# Side-chain swaps in a minibinder for a Nocardia recombinase domain

A glycine lay within a helix at the binding site, leaving a gap among larger side chains. It belonged to the target, a resolvase/invertase-type recombinase catalytic domain-containing protein from Nocardia, which was paired with a helical minibinder of 77 residues.

Target sequence: MEQQPAPPCGVTLPLAYGYLRLELLGDETALWEGRLASAARELGFELAAIFREYAPDATVPPAYLDLLDECRRARAHLVMTAAGHLSGMRVPRTCLLGLLAVRAGAQVCEVSP

Starting binder: MELYERVKKFYKNNPPKSPSDAEFLEFLGQILIGDEEEALRKLKEFLRFILGFRGISEEEIEEDAEEFLKYAKKLLS

Predicted structure:
């Protein structure tokens, strides 16, 4: 049985960032943070940080914008989020995906329950 | 084929999940109905609205609008 609890010695994994809207999670925040980290690792990425959204009703959600800026700065090409967390905000989901793709070269993986 | 028909096909294959998704797809259709110069102008206005408070420069807006147009065209192809 192959064990991969950590990356091989001498190899750094490419970075991913997470995005979670806290109002959608209730008391499951720690569970979802663990799920995102596990999903990123299965894809061969290290989840470097999670941006937690506290103002999803803002015209442009501030945690999303911080995520976008950090992905661009760090040249991170993967965003992990929970299914539905980029939908239903004032900025459309496809626009949020497009900005990540265009400004940061980042794609989104939405983890299902 | 008419660009409007490409937007309708995209909607059929990717039904909006919220009113804001529907508004964006309508906006995207409006961008791509006209010529590329009109599309770029509308994308720049959109980017200034979304990113202006983050101190984005006019040069960055120009670059991002061109890349977003490419993204929108690929999404609709």

All structures and effects described here were computed, and none was confirmed by experiment. Each mutant was made from, and compared with, the best design so far, called the incumbent.

## R54H

Binder Arg54, in a loop, packed on target Leu65 and formed salt bridges with target Asp66 and Asp69. With R54H, the binder was predicted to hold the target less firmly, and the starting design remained the incumbent. No reliable pose emerged. Histidine, shorter and mostly uncharged, probably could not satisfy the aspartates.

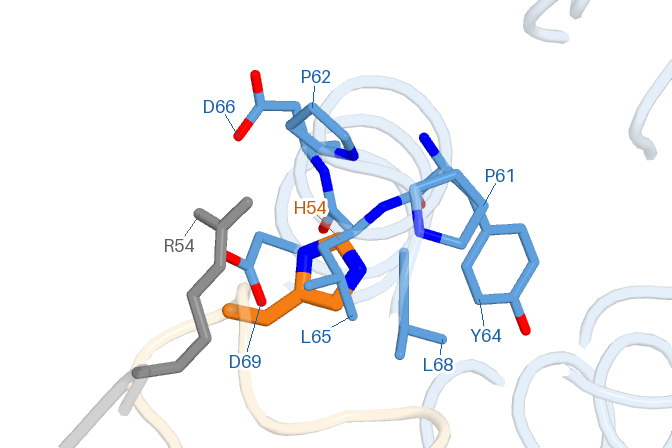
R54H overlaid on the incumbent's pose near target Leu65, Asp66 and Asp69, with the old side chain gray, the new one orange and target residues blue. These views use one predicted model apiece and draw its polar contacts as dashes; the description keeps to bonds found in a majority of the models.

## S20E and L51Y

Binder Ser20, in helix 2, hydrogen-bonded to the backbone of target Met89, while binder Leu51, in helix 3, lay against target Arg103. The modelled interface after these swaps was plausibly more stable, and both were carried forward. Glu20 rested on target Pro92, Tyr51 kept the Arg103 contact, and binder Ile50 reached target Leu99, although some packing on target Leu65 and Arg103 was lost. An aromatic ring can stack against arginine, but neither swap could be credited alone.

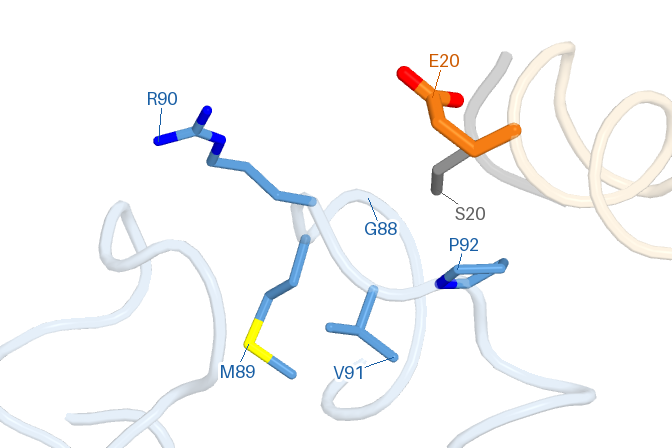
S20E beside target Met89, Arg90 and Pro92.

## A39G

Binder Ala39, in helix 3, had no lasting contact with the target. Predicted affinity for the A39G mutant went up, making it the incumbent. Gly39 made no steady contact either, and glycine usually destabilizes helices, so the gain went unexplained.

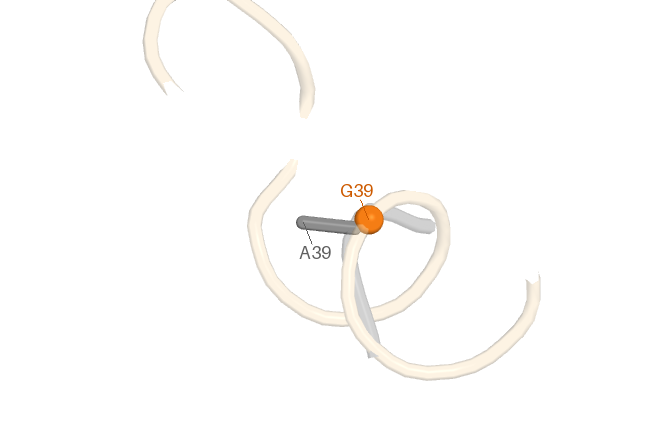
A39G, with no target residue close enough to draw.

## F68Y

Binder Phe68, in helix 4, packed on the target's helical glycine, Gly98, and its neighbors Leu99 and Val102. With F68Y engineered in, the target was expected to find the binder a far looser partner, and the swap was dropped. The mutant could not be placed with confidence. This nonpolar patch probably accommodated a polar hydroxyl poorly.

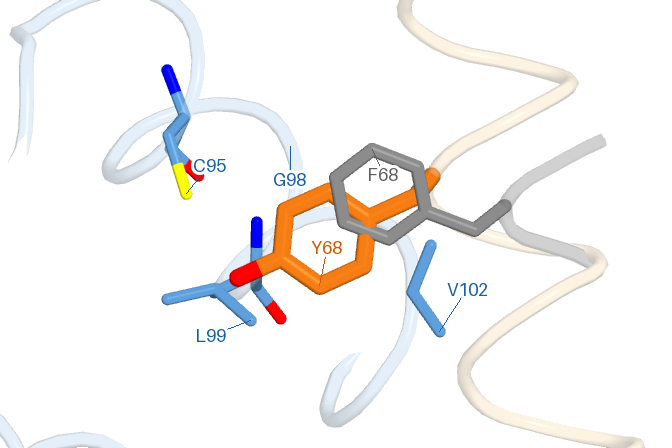
F68Y overlaid on the incumbent's pose beside target Gly98, Leu99 and Val102.

## F24W

Binder Phe24, in helix 2, covered target Pro92, Thr94 and Cys95. With F24W, the modelled binder held the target about as firmly, so the incumbent stayed. Trp24 still packed on Pro92 and Cys95 and hydrogen-bonded to Thr94, while binder Ser18 and Glu20 reached target Arg90 and Thr59, respectively. The site apparently had room for a larger ring without rewarding it.

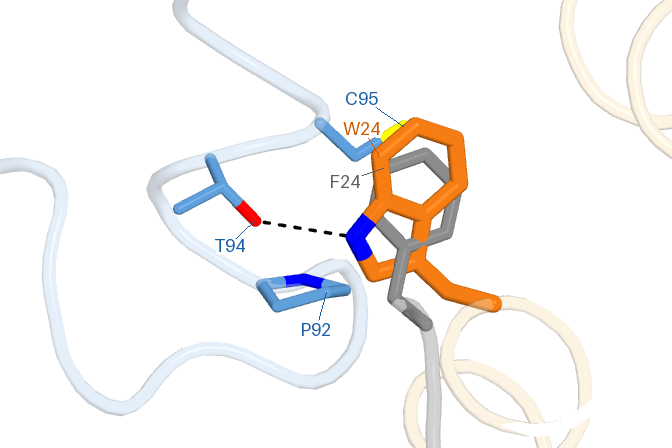
F24W beside target Pro92, Thr94 and Cys95.

## F49N and F68N

Binder Phe49, in helix 3, rested on target Thr59, and binder Phe68 on target Gly98, Leu99 and Val102. After these swaps the predicted interface was plausibly much less stable, and neither was kept. There was no dependable pose. Small, polar asparagines presumably could not replace the rings' hydrophobic packing, though the damage could not be divided between them.

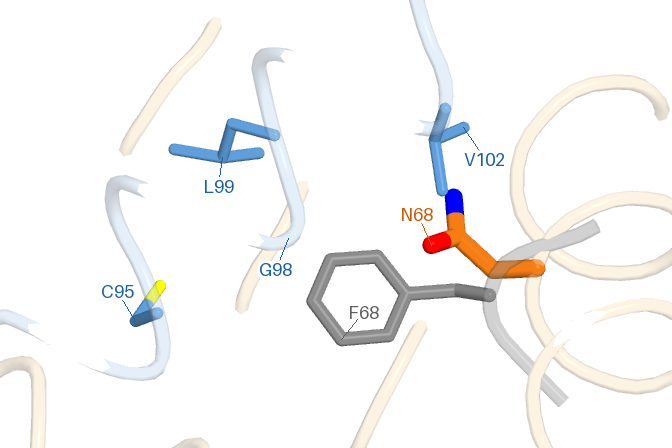
F68N overlaid on the incumbent's pose near target Gly98, Leu99 and Val102.

## D21E and Y71T

Binder Asp21, in helix 2, touched target Pro92 and hydrogen-bonded to the backbone of target Arg93. Binder Tyr71, in helix 4, packed on target Gly98 and Ala101 and hydrogen-bonded to the backbone of target Thr94 and Gly98. Predicted affinity for the double mutant fell steeply, and it was discarded. Its pose was uncertain. Threonine probably covered too little of the target helix, but this mutant could not separate the swaps.

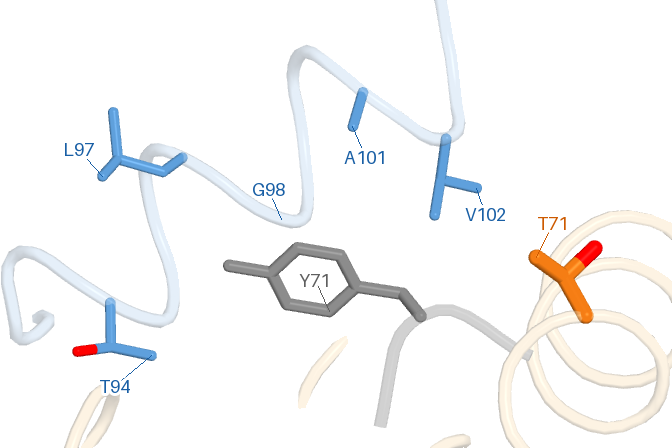
Y71T overlaid on the incumbent's pose near target Thr94, Gly98 and Ala101.

## E67K

Binder Glu67, in helix 4, leaned on target Val102. Given E67K, the target was predicted to find the binder a tighter partner, and this mutant became the incumbent. Lys67 touched the same valine. Its longer hydrocarbon stem may have suited that nonpolar neighbor, although the contacts did not reveal a cause.

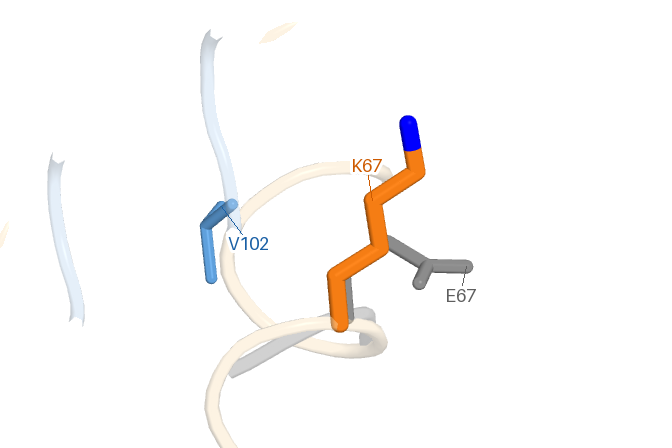
E67K beside target Val102.

## D21E

In the incumbent, binder Asp21 now only grazed target Pro92. With D21E, the binder was predicted to hold the target more firmly, and the swap was retained. Glu21 packed on Pro92 and hydrogen-bonded to target Thr94 and the backbone of target Arg93, while binder Ile56 met target Arg103. The extra methylene probably brought the carboxylate within reach of these donors. This cast suspicion on Y71T in the earlier pair, although that mutant had lacked E67K.

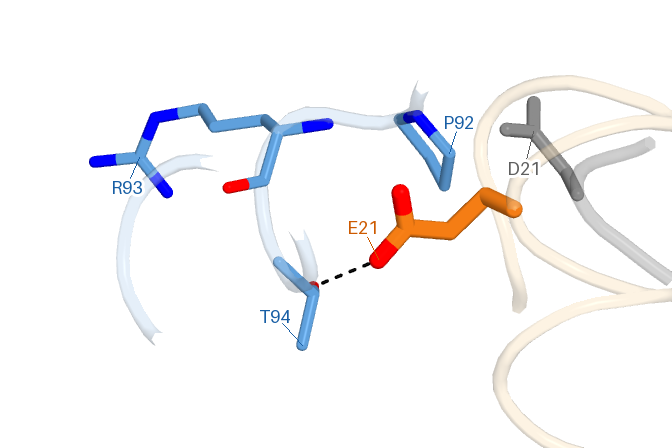
D21E beside target Pro92, Arg93 and Thr94.

## F10Y

Binder Phe10, in helix 1, made no steady target contact. The computed interface after F10Y was plausibly far less stable, and the incumbent stood. Tyr10 also stayed clear of the target, yet binder Glu21 and Tyr71 lost interactions with target Thr94, and binder Ile50 left target Leu99. New contacts formed with target Arg90 and Thr59. The hydroxyl may have disturbed the binder's own packing, shifting its binding face.

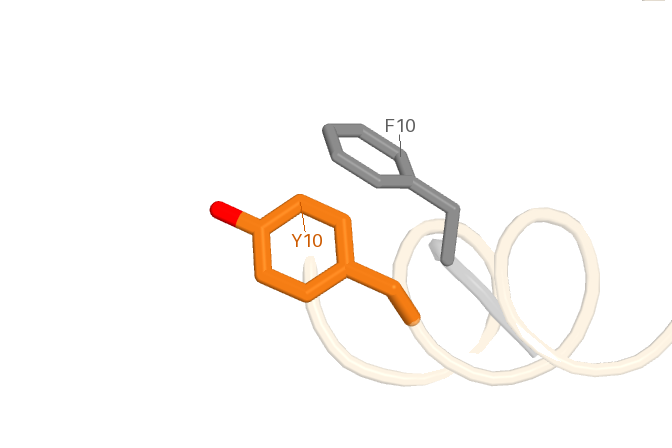
F10Y with the old binder overlaid on the new pose and no target residue near enough to draw.

## S77A

Ser77, the binder's last residue, had no regular target contact. Predicted affinity for the S77A mutant stayed about the same, and it was not adopted. Ala77 likewise made no steady contact. Some packing on target Arg103 and Thr94 disappeared elsewhere, apparently at little cost.

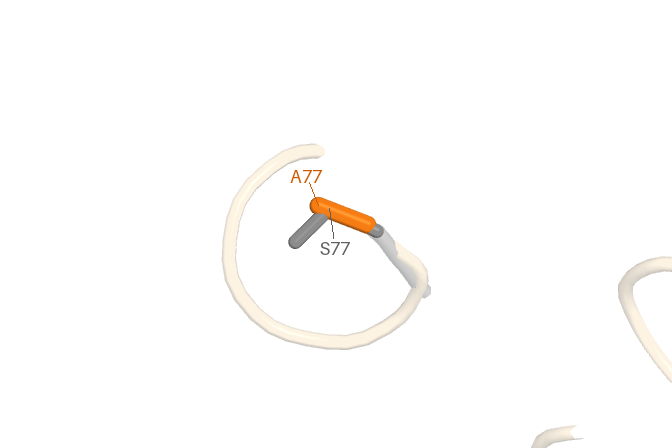
S77A, with no target residue within drawing range.

## Y71F

Binder Tyr71 packed on target Thr94 and Gly98 and hydrogen-bonded to their backbone. With Y71F built in, the target was expected to find the binder an essentially unchanged partner, so tyrosine stayed. Phe71 lost the hydrogen bonds but packed on target Thr94, Leu97 and Gly98, suggesting that the ring mattered more than the hydroxyl.

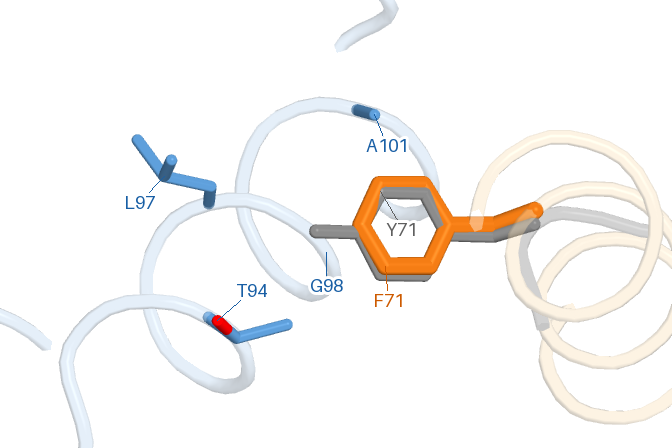
Y71F beside target Thr94, Leu97 and Gly98.

## R54Y

Binder Arg54 still lay on target Leu65 and paired with target Asp66 and Asp69. With R54Y, the binder was predicted to hold the target far less firmly, and arginine was kept. No convincing pose was found. Like histidine, tyrosine lacked the long, positively charged side chain that this acidic patch seemed to require.

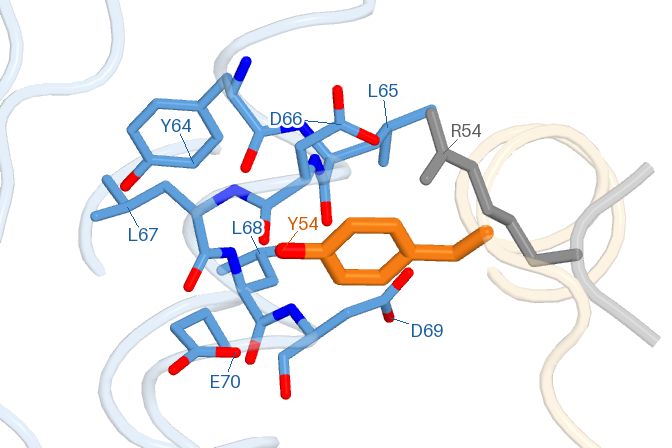
R54Y overlaid on the incumbent's pose near target Leu65, Asp66 and Asp69.

## E60Y

Binder Glu60, in helix 4, formed salt bridges with target Arg72 and Arg103. The modelled interface after E60Y was plausibly much less stable, leaving the incumbent in place. Tyr60 merely brushed Arg72, and interactions with target Thr94 and Leu99 were lost, though others appeared at target Arg90 and Cys95. A neutral ring presumably could not replace the charge between the arginines.

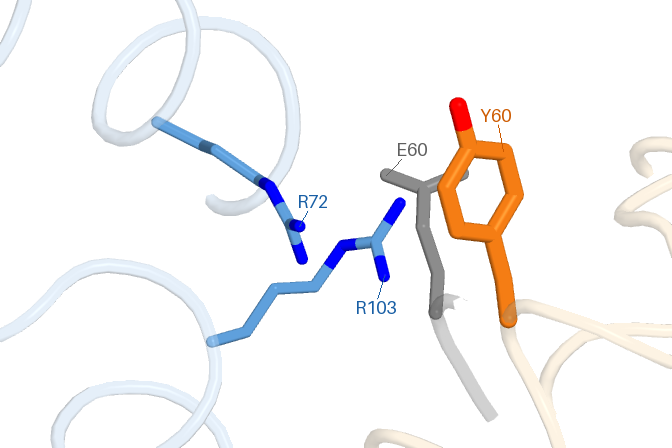
E60Y near target Arg72 and Arg103.

## E21Y

Binder Glu21 packed on target Pro92 and hydrogen-bonded to target Arg93 and Thr94. Predicted affinity for the E21Y mutant dropped sharply, and it was set aside. Tyr21 packed on target Thr59, Arg90, Val91 and Pro92 and bonded to the Thr59 backbone, while binder Tyr71 lost its hold on Thr94. The broader contact apparently could not make up for the carboxylate's hydrogen bonds.

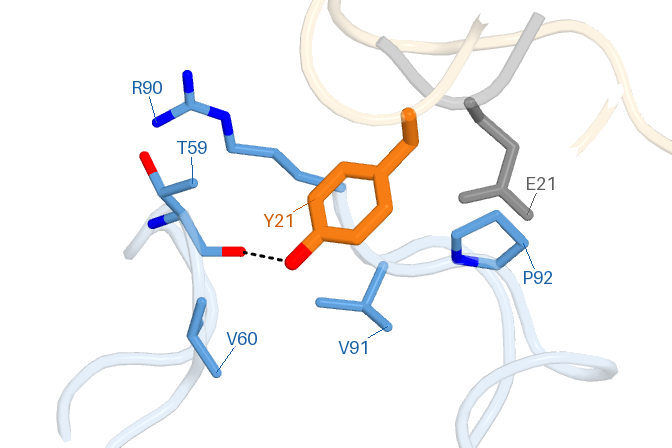
E21Y near target Thr59, Arg90, Val91 and Pro92, with the old binder overlaid on the new pose.

## L75H

Binder Leu75, late in helix 4, rested on target Thr94. With L75H introduced, the target was predicted to find the binder a much looser partner, and the swap was rejected. His75 made no lasting contact, and binder Glu21 and Tyr71 also lost their interactions with Thr94, although binder Phe49 gained target Val60. Leucine's nonpolar bulk may have steadied this edge of the interface.

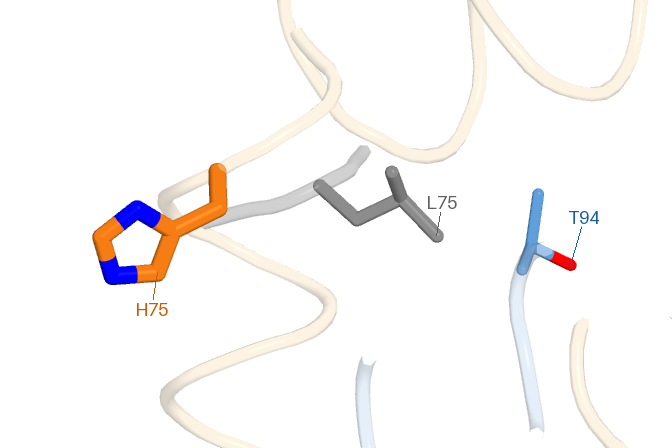
L75H near target Thr94.

## What the predictions favored

The best design carried S20E, D21E, A39G, L51Y and E67K, and was predicted to bind far better than the start.

Final binder: MELYERVKKFYKNNPPKSPEEAEFLEFLGQILIGDEEEGLRKLKEFLRFIYGFRGISEEEIEEDAEKFLKYAKKLLS

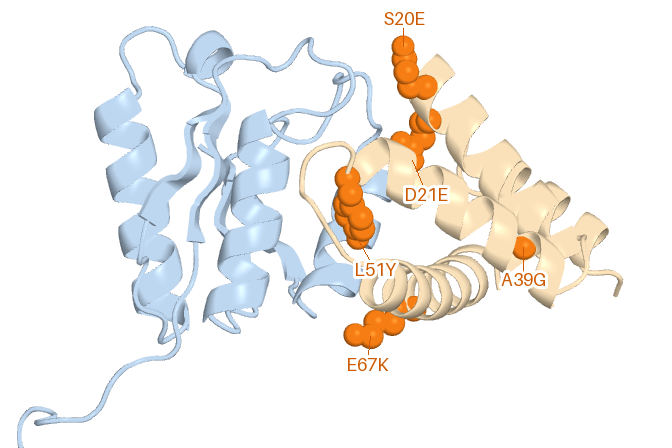
The final complex, with the target pale blue, the binder pale orange and side chains differing from the start as orange spheres.

The predictions favored a hydrophobic center: binder Phe68 on target Gly98, Leu99 and Val102, an aromatic ring at binder positions 24 and 71, and Leu75 against target Thr94. Binder Phe46, Phe49 and Ile50 added packing but were not tested singly. Around this center they favored complementary polar groups, with binder Arg54 facing target Asp66 and Asp69, Glu60 between target Arg72 and Arg103, and Glu21 reaching target Arg93 and Thr94. Lysine was preferred to glutamate at binder position 67, as was glycine to alanine at 39, for unclear reasons. The swaps to avoid were those that traded the charges at 21, 54 or 60 for rings, or added polarity at 68, 75 or even the noncontacting position 10.